# A helical minibinder on a bacterial plasmid stabilization protein

The surface this binder covers is formed by two helices and a short strand of its target, a bacterial plasmid stabilization system protein. Hydrophobic side chains run along the middle, with acidic ones on either side. The 64-residue minibinder lays its third helix along this face, while its second helix and the preceding loop sit at one edge.

Target sequence: MVRIEIAPEVVEDFERILDHLATYQVEHPERRIDEIIAALDVLESNPLIGRPAANGKRELVIGRRAQGYLALYRYVAEIDTVIVLAVRSQREAGYLLPDVRYVAK

Starting binder sequence: MTKEEKLTEALAEAIKSNDYTAVGRELLEELYIDLGLSYTDAVKIQARTLGVMYAIREELERAQ

All structures here are models, and every verdict on binding is a prediction drawn from them, with nothing measured.

## The loop and the long helix

Round 1 makes G24S in the binder's loop and L35S in its second helix. Neither original residue has a lasting contact with the target. Carrying both, the modelled complex appears far less stable than the starting one. The variant finds no reliable placement, so there are no contacts to explain the loss.

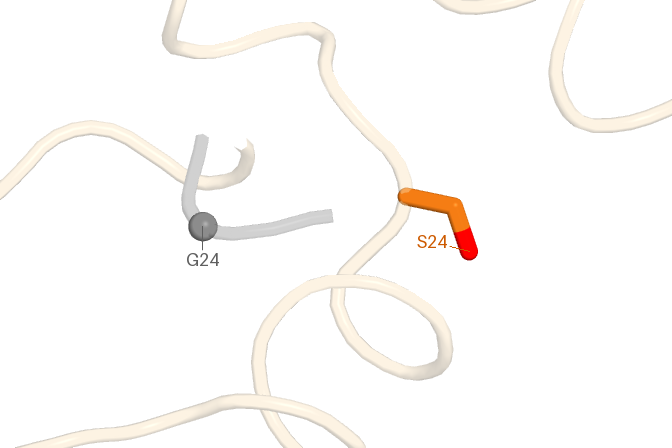
G24S laid onto the earlier pose, with the old residue gray and the new one orange; target residues, blue in other close-ups, are too distant to be drawn. The close-ups each come from a single predicted structure, whose polar contacts are dashed; the text counts only contacts that most of the models share.

Round 2 pairs R48K with E59K on the third helix. Binder Arg48 forms a salt bridge with target Asp34 and leans on Ile37, while binder Glu59 has no regular partner. This variant's predicted binding is much weaker than that of the starting design, and its position is uncertain. Lysine keeps the charge at 48, so either arginine's shape matters or the charge reversal at 59 may be costly.

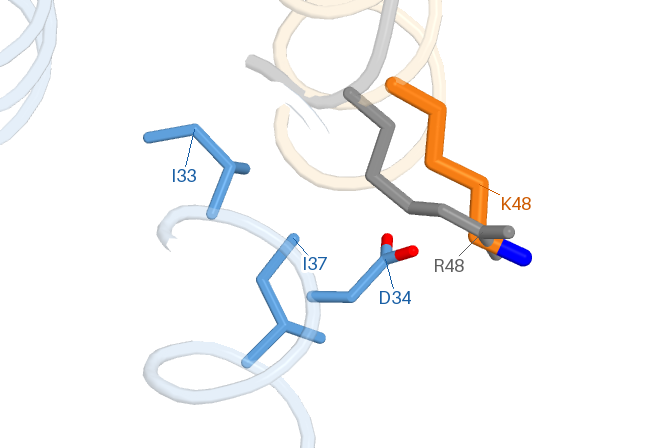
R48K laid onto the earlier pose, beside target Ile33, Asp34 and Ile37.

Round 3 brings L37V, Q46Y and E58M. In the binder, Leu37 is a loop residue off the interface, Gln46 grazes target Val11 and Glu15, and Glu58 rests on target Pro29. Set against the starting design, the variant is predicted to bind more weakly. Yet Tyr46 lies against both target residues and hydrogen-bonds to Glu15, and Met58 spreads over target Ala22, Gln25, Val26 and Pro29. These added contacts do not explain the result.

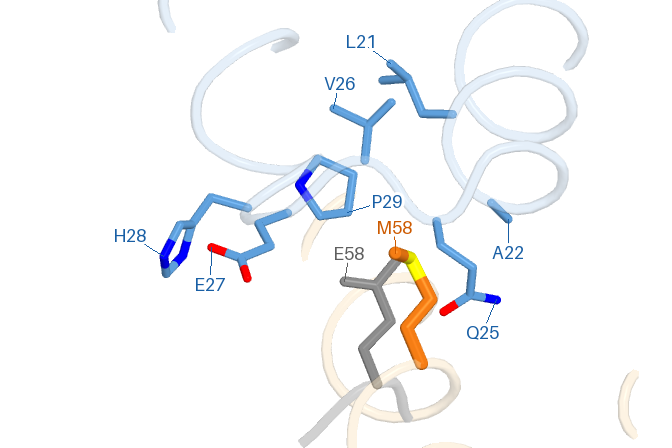
E58M among target Ala22, Gln25, Val26 and Pro29.

Round 4 introduces two aromatics, K44Y and L50F. Binder Lys44 crosses target Ile37 to pair with Asp41, and binder Leu50 meets target Leu18. With these mutations, the computed complex looks far less stable than the starting one. No dependable arrangement emerges. A lost salt bridge or crowding by either ring could be responsible.

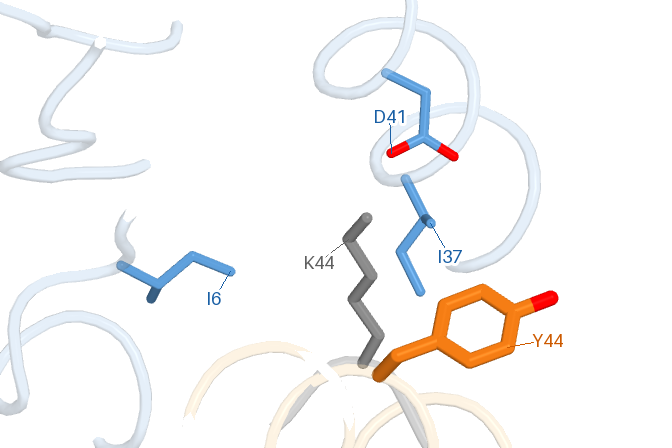
K44Y superposed on the earlier pose, with target Ile6, Ile37 and Asp41.

Round 5 combines E9I, in the first helix, with G24S and Q46Y. Binder Glu9 and Gly24 have no stable target partners, and Gln46 only brushes target Val11 and Glu15. Binding here is predicted to be much weaker than for the starting design. Tyr46 again hydrogen-bonds to target Glu15, while binder Glu58 leaves target Pro29. G24S has now appeared in two large losses, which makes it a suspect, though it has not been tested alone.

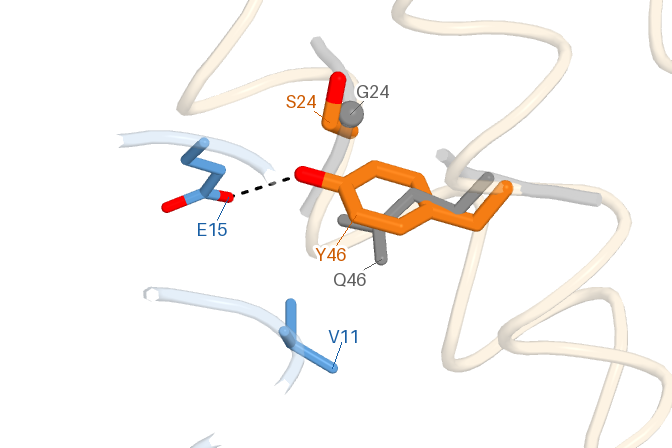
Q46Y and G24S near target Val11 and Glu15.

Round 6 makes Y39F and R48E. Binder Tyr39 sits against target Pro8, and binder Arg48 engages target Asp34 and Ile37. Against the starting design, the variant is expected to bind far more weakly. Its docking is unresolved. Replacing the partner of Asp34 with another acid is a likely cause, although the missing tyrosine hydroxyl may contribute.

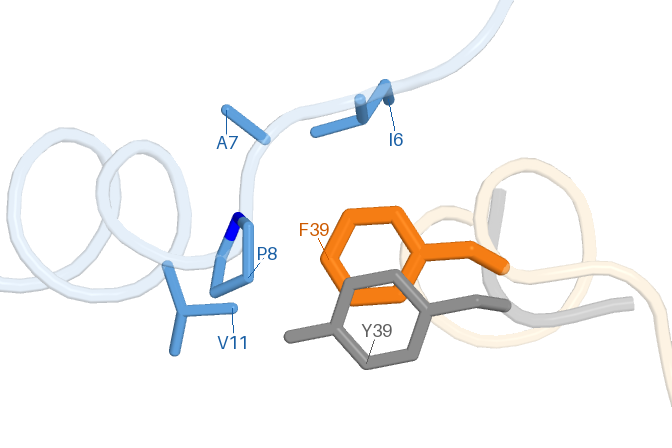
Y39F laid onto the earlier pose, with target Ile6, Ala7, Pro8 and Val11.

## The edge around target Val11 and Glu15

Round 7 tries E9I, T21R and E58M. Binder Glu9 is off the interface, loop residue Thr21 touches target Glu15, and binder Glu58 touches target Pro29. Carrying these three, the modelled complex appears more stable than the starting one, and this becomes the best design so far.

Arg21 forms salt bridges with target Glu15 and Asp19, Met58 lies against target Gln25 and Pro29, and Ile9 stays out of contact. Binder Tyr54 also hydrogen-bonds to Asp19, as it does in rounds 3 and 5. A positive charge beside two acids plausibly helps, but the credit belongs to the set.

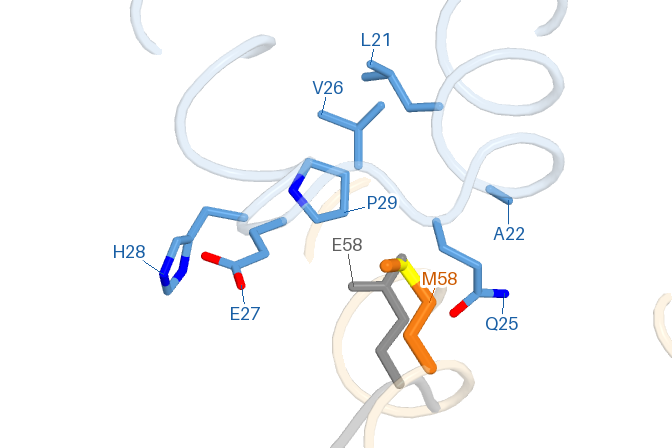
E58M with target Gln25, Pro29 and their neighbours.

Round 8 adds L35S and Q46Y to that design. Binder Leu35 has no persistent target contact, and Gln46 still just skims target Val11 and Glu15. This variant's predicted binding is much stronger than that of the best design so far, and both mutations are carried forward.

Tyr46 covers Val11 and Glu15 and hydrogen-bonds to the latter, a good use of a ring tipped with a hydroxyl. The edge also rearranges: binder Arg21 gives up its salt bridges, binder Ala22 meets Glu15, and binder Arg25 reaches target Pro8 and pairs with Glu12. Both mutations have appeared in losing variants, so their value seems to depend on the surrounding sequence.

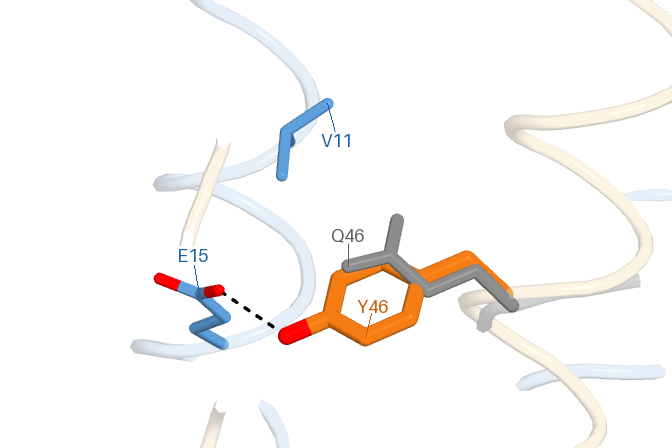
Q46Y beside target Val11 and Glu15.

Round 9 makes Y46R and A55Y, replacing that tyrosine over target Val11 and Glu15 and an alanine against target Pro29. Compared with the best design so far, the variant is predicted to bind far more weakly. Arg46 forms a salt bridge with Glu15, and Tyr55 contacts target His28, Pro29 and Glu30. However, the contacts just gained by binder Ala22 and Arg25 disappear, which may outweigh the new ones.

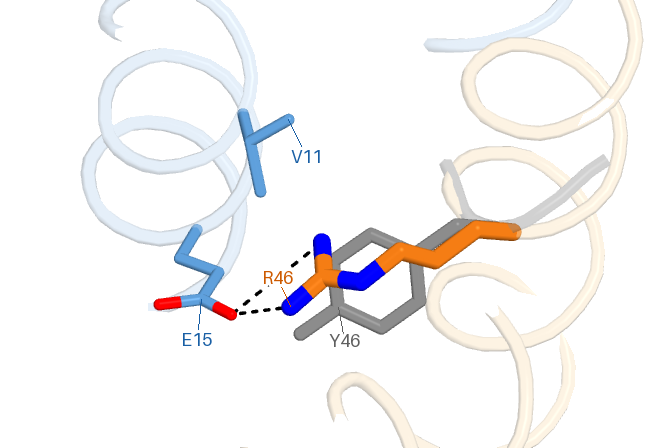
Y46R beside target Val11 and Glu15.

Round 10 tests R25Y and T40I. Binder Arg25 touches target Pro8, hydrogen-bonds to its backbone and pairs with Glu12. Binder Thr40 hydrogen-bonds to the target strand's backbone at Ile4 and Ile6. With both replaced, the modelled complex appears about as stable as the best design so far, which is retained. Tyr25 settles on target Val11, Ile40 on Ile4 and Ile6, and binder Tyr39 also reaches Ile6. Hydrophobic contact seems to make up for the lost polar bonds.

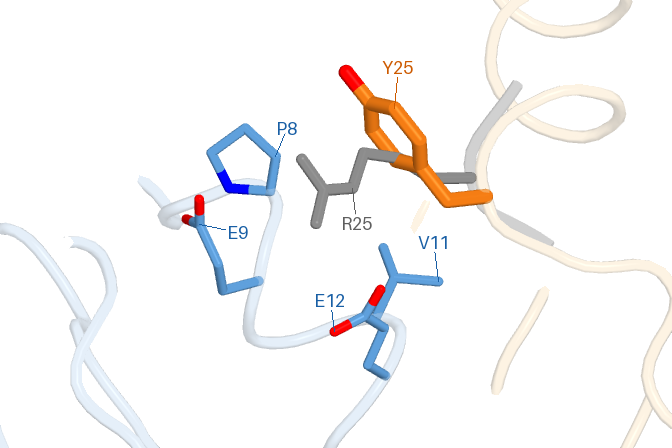
R25Y with target Pro8, Glu9, Val11 and Glu12.

## The centre at target Phe14 and its flanks

Round 11 combines Y46N, A47R and R57H. Binder Tyr46 covers target Val11 and Glu15, Ala47 faces target Phe14, and Arg57 scarcely reaches target Ala22. The computed binding is far weaker than that of the best design so far, with no trustworthy placement. Arginine may not fit where a methyl group meets Phe14, though losing the tyrosine ring could also matter.

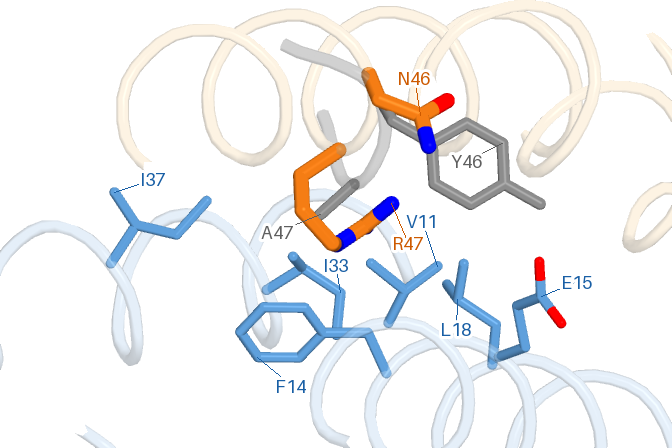
A47R and Y46N with target Val11, Phe14, Glu15, Leu18, Ile33 and Ile37.

Round 12 makes A47K and R62M, changing the same alanine opposite target Phe14 and an arginine with no regular target contact. Versus the best design so far, this variant is expected to bind much more weakly. It too has no well-defined pose. Two losses involving a long, charged residue at 47 suggest that this hydrophobic spot tolerates one poorly.

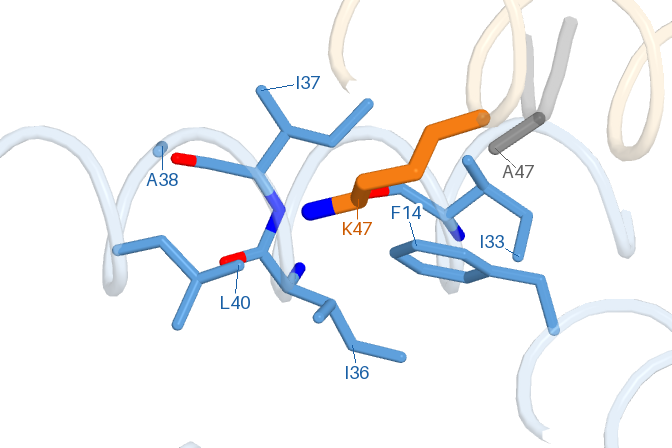
A47K laid onto the earlier pose, near target Phe14, Ile33 and Ile37.

Round 13 brings E29G, K44E and the reversion M58E. Binder Glu29 grazes target Pro8, Lys44 pairs with target Asp41, and Met58 lies on target Ala22, Gln25 and Pro29. Carrying these, the predicted complex is far less stable than the best design so far. Glu44 still touches target Ile37 but puts a like charge beside Asp41, Glu58 makes only glancing contacts, and Gly29 makes none that persist. Repulsion and looser packing probably both contribute.

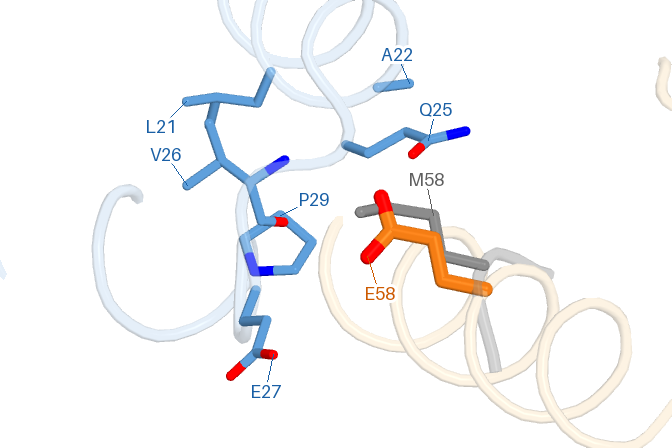
M58E with target Ala22, Gln25, Pro29 and nearby residues.

Round 14 makes R25K, V43S and Y46R. Binder Arg25 holds target Pro8 and Glu12, Val43 nestles among target Ile6, Val11 and Phe14, and Tyr46 spans target Val11 and Glu15. The variant's modelled binding is much weaker than that of the best design so far. Arg46 pairs with Glu15, but Lys25 disengages, Ser43 hardly reaches Val11, and binder Leu28 loses Val11. A small polar serine likely fills the hydrophobic site poorly, though its share is not isolated.

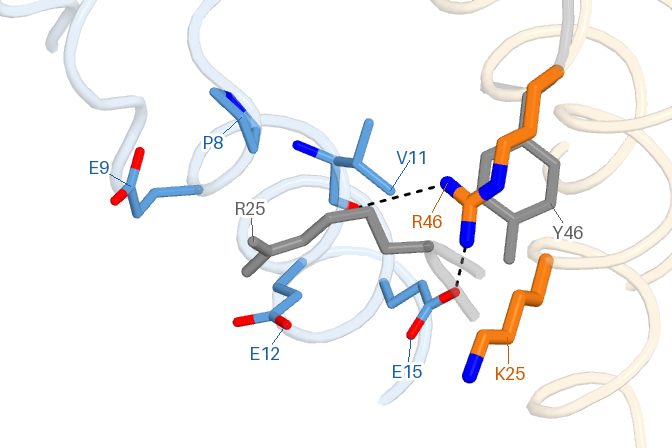
Y46R and R25K with target Pro8, Val11, Glu12 and Glu15.

Round 15 tries L28Q, K44R and Y46R. Binder Leu28 and Tyr46 share target Val11, with the tyrosine also bonding to Glu15, and binder Lys44 meets target Ile37 and Asp41. Beside the best design so far, the variant is predicted to bind far more weakly. Its position cannot be fixed with confidence. Making both side chains around Val11 more polar is one possible cause, and all three variants with Arg46 have fared badly.

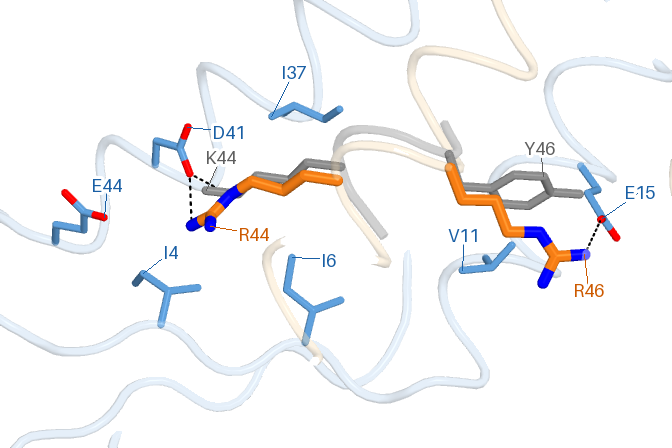
K44R and Y46R with target Val11, Glu15, Ile37, Asp41 and Glu44.

Round 16 pairs G24K with K44R. Binder Gly24 now hydrogen-bonds through its backbone to target Glu15, and Lys44 contacts target Ile37 and Asp41. With this pair, the modelled complex appears much less stable than the best design so far. Lys24 nevertheless forms a salt bridge with Glu15, and Arg44 with target Asp41 and Glu44. Meanwhile binder Ala22 loses Glu15 and Arg25 no longer rests on target Pro8. The loop may need glycine to sit properly, which would fit the G24S results, but K44R cannot be cleared.

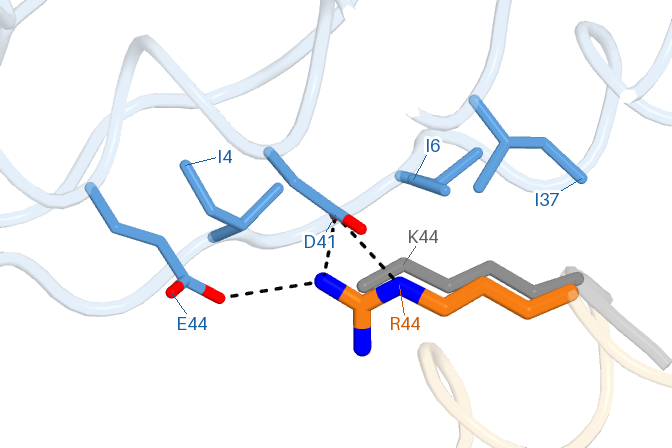
K44R with target Ile37, Asp41 and Glu44.

Round 17 makes A47L, V52I and R57L. Binder Ala47 sits on target Phe14, while Val52 and Arg57 lightly brush target Glu30 and Ala22, respectively. Predicted binding is far weaker than that of the best design so far. Leu47 keeps Phe14, Ile52 contacts Glu30, and Leu57 has no lasting partner. However, binder Val43 loses Phe14, Leu28 loses target Val11, and Thr40 loses its hydrogen bond to target Ile6. Extra bulk at 47 may prop the helix away, consistent with the arginine and lysine variants.

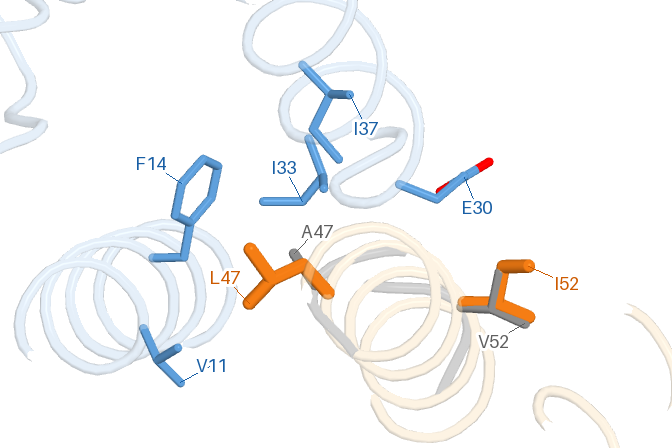
A47L and V52I with target Val11, Phe14, Glu30, Ile33 and Ile37.

## The interface as a whole

The best design overall comes from round 8. It carries E9I, T21R, L35S, Q46Y and E58M, and is predicted to bind far more strongly than the start.

Final binder sequence: MTKEEKLTIALAEAIKSNDYRAVGRELLEELYIDSGLSYTDAVKIYARTLGVMYAIRMELERAQ

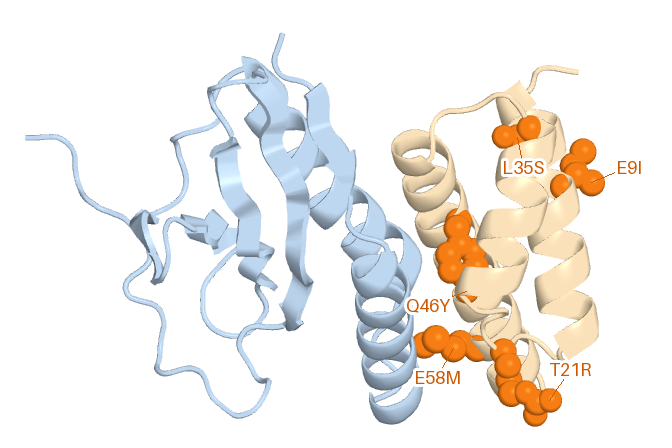
The final complex, with the target pale blue, the binder pale orange and the side chains that differ from the start as orange spheres.

Every round changes several residues, so preferences at single positions are inferences. The predictions favor a third helix that lies close to the target's hydrophobic centre: binder Val43 among target Ile6, Val11 and Phe14, a small Ala47 over Phe14, and binder Leu50 and Tyr54 along target Leu18. At one end, binder Met58 appears to suit the patch around target Pro29. At the other, binder Arg25 and Thr40 supply polar bonds, though tyrosine and isoleucine together do about as well.

On the flanks, the predictions favor binder Lys44 and Arg48 opposite target Asp41 and Asp34, and binder Leu28 against target Val11. They also favor Tyr46 across target Val11 and Glu15, in the company of binder Gly24 and the other retained mutations. They argue against bulk at 47, a polar residue at 43, acids at 44 or 48, arginine at 46 and replacement of Gly24. Above all, they disfavor adding salt bridges at the expense of the close fit around them.